The target is a DUF3307 domain-containing protein from Prochlorococcus.

Target sequence: MYFLEKLVPLVLGHFVADFAIQTDTVAINKCPNNNSKININWSWWMTGHVSLHGLIVFFVTGNSYLAFAEAIIHFYIDYLKCMGKFNLLIDQTLHIICKMIWVLFIIST

Starting nanobody, numbered sequentially along the chain: QVQLQESGGGLVQAGGSLRLSCAASGNPFSFRAMGWYRQAPGKEREFVAAIGSDGSTYYADSVKGRFTISRDNAKNTVYLQMNSLKPEDTAVYYCASFQFGYWGQGTQVTVSS

Co-folded model of the target and the binder:
Amino acid sequence: MYFLEKLVPLVLGHFVADFAIQTDTVAINKCPNNNSKININWSWWMTGHVSLHGLIVFFVTGNSYLAFAEAIIHFYIDYLKCMGKFNLLIDQTLHIICKMIWVLFIIST
Amino acid sequence: QVQLQESGGGLVQAGGSLRLSCAASGNPFSFRAMGWYRQAPGKEREFVAAIGSDGSTYYADSVKGRFTISRDNAKNTVYLQMNSLKPEDTAVYYCASFQFGYWGQGTQVTVSS
Repeated sequence: MYFLEKLVPLVLGHFVADFAIQTDTVAINKCPNNNSKININWSWWMTGHVSLHGLIVFFVTGNSYLAFAEAIIHFYIDYLKCMGKFNLLIDQTLHIICKMIWVLFIIST
Repeated sequence: QVQLQESGGGLVQAGGSLRLSCAASGNPFSFRAMGWYRQAPGKEREFVAAIGSDGSTYYADSVKGRFTISRDNAKNTVYLQMNSLKPEDTAVYYCASFQFGYWGQGTQVTVSS
């Protein structure tokens, strides 16, 4: 099924990026803080993290607009998680819903 | 399910010390990067300290030199030793898991002058 041929790589790539590649250092420093030990602001750490997710969407879908949309939306979802608004279940559910939306978009066009 | 249980809060005079504990129960993968935030009345939550699973530590500038974060991986517990406490440190202190977005219920720390 064409839907699963695109959705499966997106979901697998998401989990690789969030749990296998994201180190403790990235997880700590991508959340807003005023820690002077880190010379690079939290937003740069977050941008690096979400750019990986955007690249995965680009490589699976071939669509730069979806890749950019993924990076932006992933940024805000992870930001809200950092601020204590989402737990892991809600955070991951929202990310997977985004992947489903991306696949539905490329199927309809 | 992961639960984070804070303890050790209370009332202390300025210049005193407190040690906060945060015990994590449930999924062992949730005990990775851990930390503390605090929230004073009418203010936003602010970062206090964090510790990675490798023992790397991070501190907000306002607490550096006075607070020490540590971890006991055998007990799945994170500690915050708070020395030289100031009235400005008065807040509800929350334990947090960075990768998993779990938060404790908070423990009140009140520093009287």

All structures here are predicted, and each statement about binding comes from a computed assessment of the interface, not from an experiment.

## Trial 1

The first nanobody mutations were S53->G and Y59->F in CDR2, with F98->K and G101->P in CDR3. S53 hydrogen-bonded to target D24 through both side chain and backbone, and F98 packed on target A27 and I28. Y59 and G101 only grazed the target.

Predicted binding was much weaker, and no reliable pose emerged. Putting a charged lysine against a hydrophobic patch may have hurt, as may losing the serine hydroxyl.

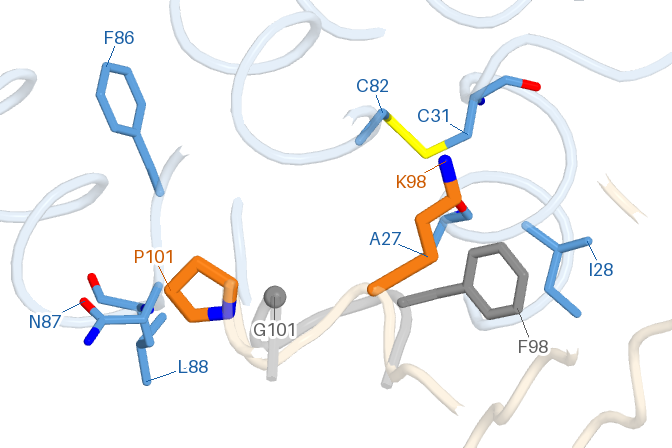
F98->K and G101->P overlaid on the earlier pose near target A27, I28 and L88, with old side chains gray, new ones orange and target residues blue. Dashes in these pictures mark polar contacts in a single prediction; the text goes by what most predictions agree on, which may be fewer bonds.

## Trial 2

I51->L, G52->L, Y58->S and Y59->F all fell in CDR2. Y58 lay against target I28, N35, K37 and I38, while the other three made only glancing contact, G52 with target D24 and I28.

This variant was expected to be a far weaker binder and could not be placed with confidence. Serine probably gave up the ring's packing, and leucine may have been too large at 52.

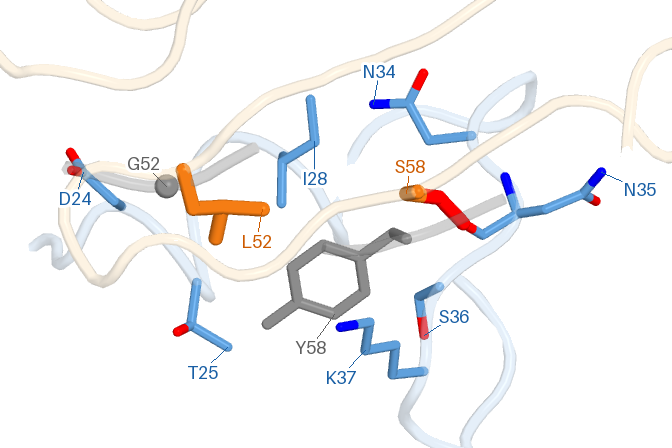
Y58->S and G52->L beside target D24, I28, N35 and K37.

## Trial 3

This trial combined A33->R, G52->L, S53->N and F100->L. A33, in CDR1, sat against target D24 and I28, near the D24 contacts of G52 and S53. F100 packed on target F19 and L88 and shared a backbone hydrogen bond with L88.

Predicted binding was sharply reduced, leaving no trustworthy pose. Enlarging three small residues around target D24 plausibly crowded it.

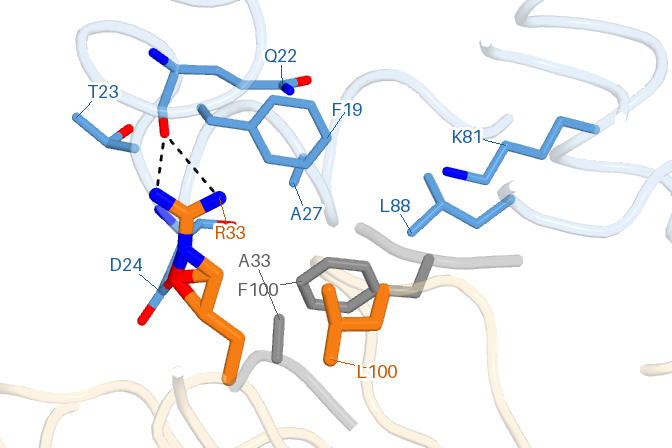
F100->L and A33->R with target F19, D24, A27 and L88.

## Trial 4

Next came R32->G, G52->H, S53->R and F100->Y. R32, in CDR1, formed a salt bridge with target D24. G52 and S53 also faced D24, and F100 rested on target F19 and L88.

The variant was less likely to bind, by the model, and its placement was uncertain. The new arginine at 53 apparently did not make up for losing R32, though histidine at 52 could also have interfered.

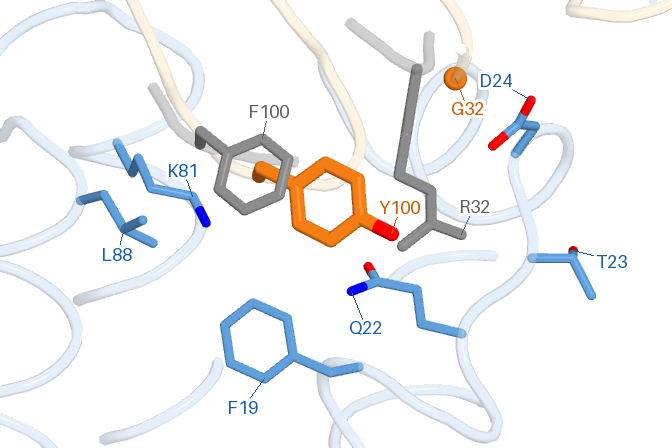
F100->Y and R32->G near target F19, D24 and L88.

## Trial 5

T57->N in CDR2 was paired with G101->P. The backbone of T57 hydrogen-bonded to target K37, and G101 brushed target K81, F86 and N87.

Predicted binding was essentially unchanged, so the starting design remained the running best. N57 kept the backbone bond. P101 packed on target K81 and L88 and took over the backbone bond to L88 from F100, but the backbone bonds linking binder Q99 to target K81 and binder D61 to target S36 disappeared. Gains and losses seem to have cancelled, which also suggests proline was not the main problem in trial 1.

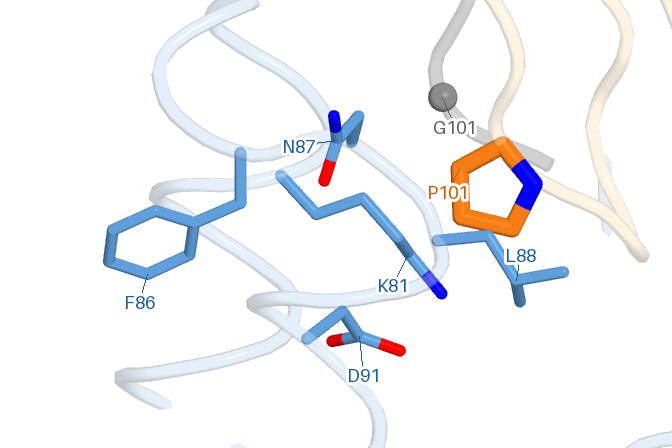
G101->P next to target K81, F86, N87 and L88.

## Trial 6

F98->Y and F100->Q changed two CDR3 aromatics. F98 had covered target A27 and I28, while F100 had touched target F19 and L88.

Predicted binding was stronger, and this became the running best. Y98 packed on target I28 and C31 and hydrogen-bonded to target N33. Q100 lost the hydrophobic packing but retained the backbone bond to L88. Elsewhere, binder R32 settled against target D24, while binder T57 and Y58 lost their hold on target K37. Tyrosine may suit a spot where a hydrophobic surface borders a polar loop, but neither mutation was tested alone.

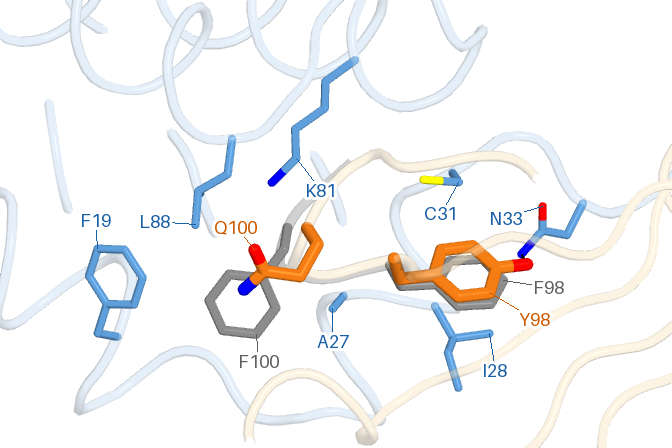
F98->Y and F100->Q among target F19, I28, C31, N33 and L88.

## Trial 7

R32->G, G52->D, G101->P and Y102->W were made on the new running best. R32 supplied packing and the salt bridge at target D24, which G52 skimmed. G101 and Y102 lightly touched target N87.

Predicted binding fell steeply, with no dependable pose. Removing a positive charge and adding a negative one beside D24 was the likeliest cause.

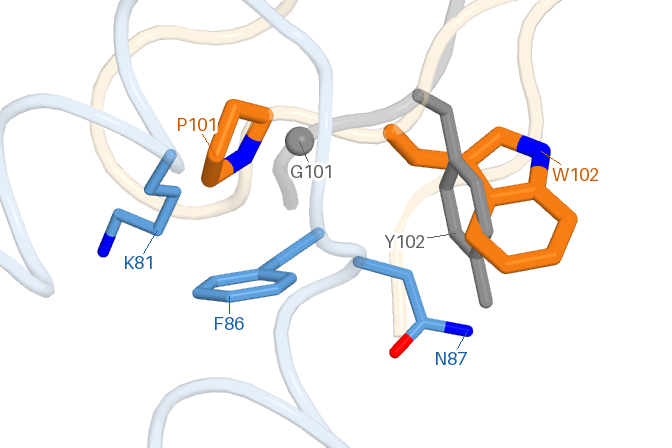
G101->P and Y102->W near target K81, F86 and N87.

## Trial 8

R32->Y and S53->D both replaced partners of target D24, one giving a salt bridge and the other hydrogen bonds.

The model rated this variant far less likely to bind and found no convincing arrangement. Tyrosine cannot form a salt bridge, and an aspartate at 53 would probably repel D24.

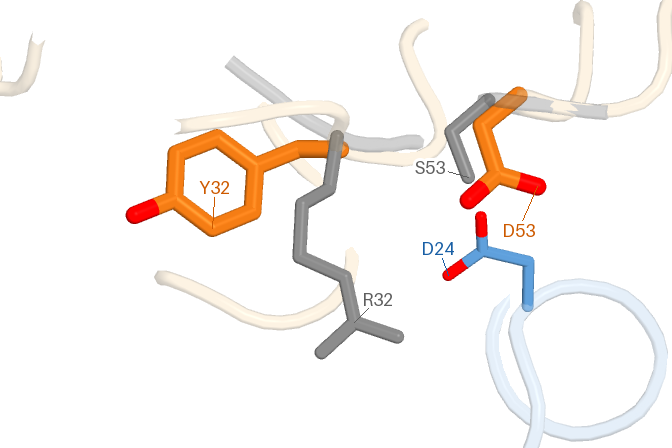
S53->D and R32->Y around target D24.

## Trial 9

The mutations were G52->N, S53->G, Q100->F and Y102->F. G52 and S53 faced target D24, Q100 made the backbone bond to target L88, and Y102 skirted target N87.

Predicted binding was greatly reduced, and the pose was unresolved. Since the starting design accommodated F100, I would suspect the CDR2 pair, which added bulk at 52 and removed the hydroxyl at 53.

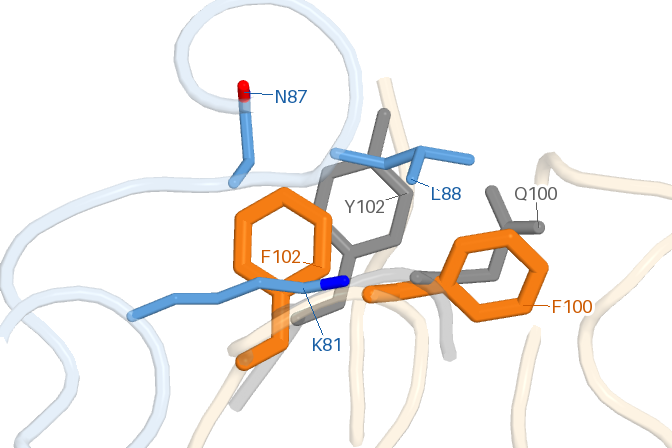
Q100->F and Y102->F beside target K81, N87 and L88.

## Trial 10

A33->V, Y58->F, G101->A and Y102->D spanned all three CDRs. A33 was tucked against target D24 and I28, and Y58 now lay on target I28 and N29. G101 and Y102 were peripheral.

The result was expected to be a much weaker binder, without a credible pose. Even valine may be too big at 33, but the contacts do not single out a cause.

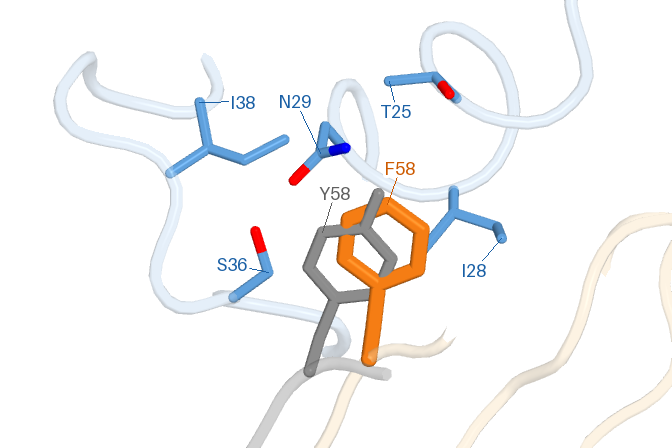
Y58->F with target T25, I28 and N29.

## Trial 11

G52->S and Y58->W altered CDR2, where G52 had hardly reached target D24 and I28, and Y58 packed on target I28 and N29.

Predicted binding improved, and both mutations joined the running best. S52 now packed against target D24, and W58 spread over target T25 and I28. Serine may fill a gap too tight for the larger residues tried at 52, while the broad indole ring may cover the helix better. Their separate contributions are unknown.

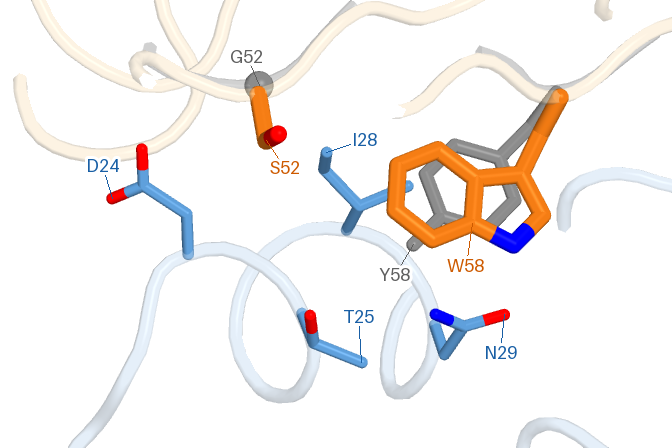
Y58->W and G52->S against target D24, T25, I28 and N29.

## Trial 12

In CDR1, F29->M and R32->A replaced a ring that by now rested on target F19 and the arginine paired with target D24.

Predicted binding was weaker. Neither M29 nor A32 kept a steady contact, and framework residue E46 lost its packing on target N35. The missing salt bridge fits the other setbacks at position 32, although losing the F29 ring may have contributed.

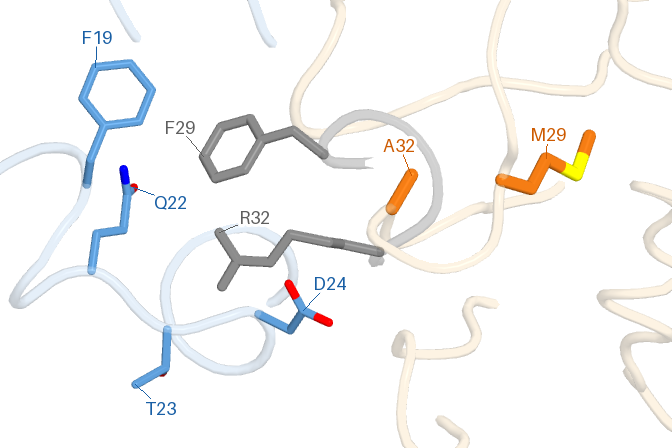
R32->A and F29->M near target F19, Q22 and D24.

## Trial 13

A33->P and Q100->Y accompanied two reversions, W58->Y and Y98->F. A33 touched target D24 and I28, W58 covered T25 and I28, Y98 lay on A27, I28 and C31, and Q100 bonded to the L88 backbone.

This design was much less likely to bind, by the model. P33 kept alanine's contacts, Y58 hydrogen-bonded to target T25 and packed on I28 and K37, and Y100 added packing on L88. However, F98 retained only I28, and binder R32, E46 and W103 lost packing on target D24, N35 and G84, respectively. Proline may have distorted CDR1, but these contacts do not fully explain so large a drop.

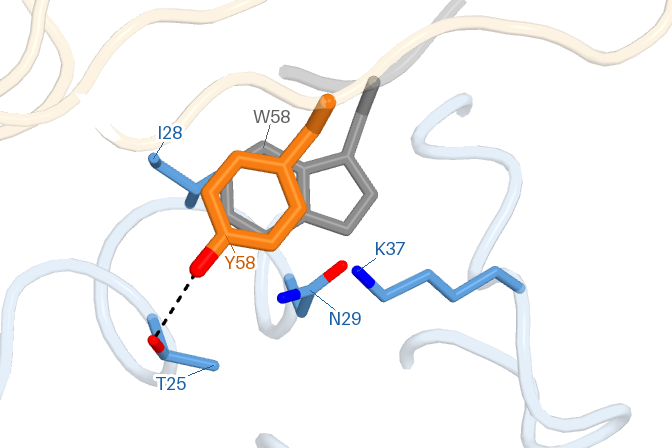
W58->Y beside target T25, I28, N29 and K37.

## Trial 14

A33->W and G101->Q enlarged two small residues. A33 sat on target D24 and I28, and G101 was just within reach of target K81, F86 and N87.

Predicted binding was far weaker, and the model could not settle on a pose. Tryptophan probably did not fit at 33, where every replacement had accompanied a large loss.

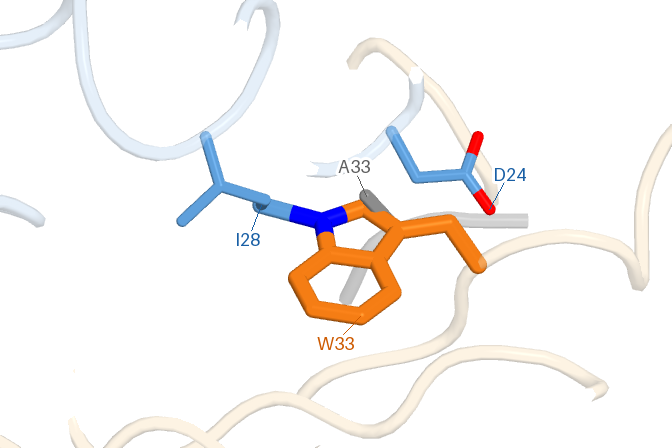
A33->W facing target D24 and I28.

## Trial 15

A50->M and W58->T changed two CDR2 residues that packed on target I28, with W58 also covering T25.

Predicted binding was heavily reduced, and no clear pose remained. Methionine may have crowded I28, while threonine, like serine earlier, would offer little of an aromatic ring's surface.

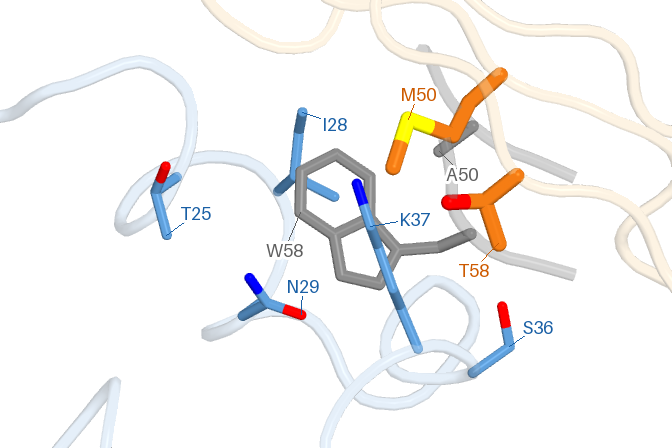
W58->T and A50->M near target T25, I28 and N29.

## Trial 16

S30->D and F31->L in CDR1 were combined with S53->K and, in CDR3, Q99->H. S30 and F31 had no lasting target contact. S53 hydrogen-bonded to target D24, and the backbone of Q99 bonded to target K81.

This variant was expected to be a stronger binder and became the running best. D30 and L31 stayed off the target. K53 kept only the backbone bond to D24, so the serine hydroxyl was dispensable here. H99 preserved the K81 bond, hydrogen-bonded to D24 and packed on target A27, recovering contacts Q99 had made at the start. Binder R32 traded its packing on D24 for a bond to the target Q22 backbone, and the backbone of binder A33 bonded to D24. Richer hydrogen bonding around D24 could explain the gain, but no single mutation can be credited.

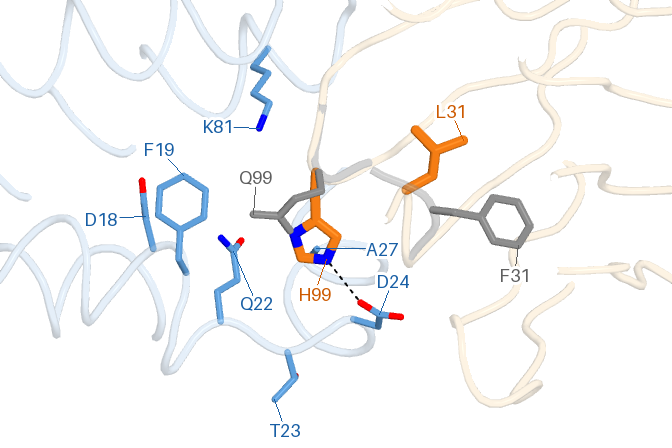
Q99->H and F31->L with target Q22, D24, A27 and K81.

## What the predictions favor

The best design overall came from trial 16 and carried S30->D, F31->L, G52->S, S53->K, Y58->W, F98->Y, Q99->H and F100->Q. Its interface was modelled with confidence, and its predicted binding was far stronger than that of the starting design.

Final sequence: QVQLQESGGGLVQAGGSLRLSCAASGNPFDLRAMGWYRQAPGKEREFVAAISKDGSTWYADSVKGRFTISRDNAKNTVYLQMNSLKPEDTAVYYCASYHQGYWGQGTQVTVSS

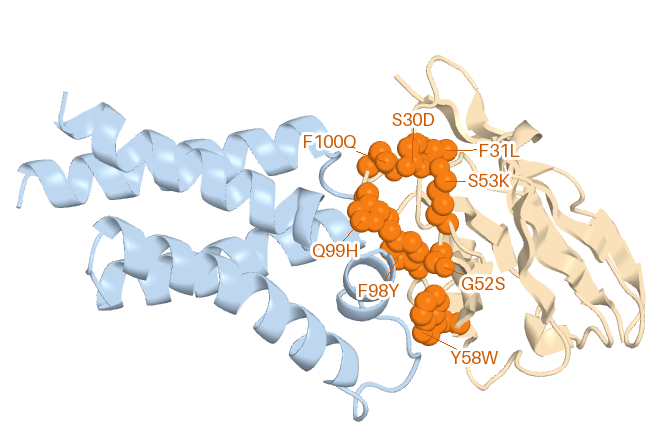
The final complex, with the target pale blue, the nanobody pale orange and the side chains that differ from the start as orange spheres.

The predictions favor a binder centered on the target helix bearing D24, T25, A27 and I28. For D24, that means a salt bridge from binder R32, backbone hydrogen bonds from positions 33 and 53, and a polar partner such as H99. Around D24 and I28, they favor small residues at the closest positions (A33, A50 and S52), flanked by large aromatics (W58 and Y98). CDR3 backbone bonds to target K81 and L88, and framework contacts from E46, F47 and W103, complete the interface.

The changes to avoid appear to be removing R32, placing acidic residues at 52 or 53, adding bulk at 33, 50 or 52, and giving up the rings at 58 or 98. Because mutations always came in groups, these preferences remain inferences.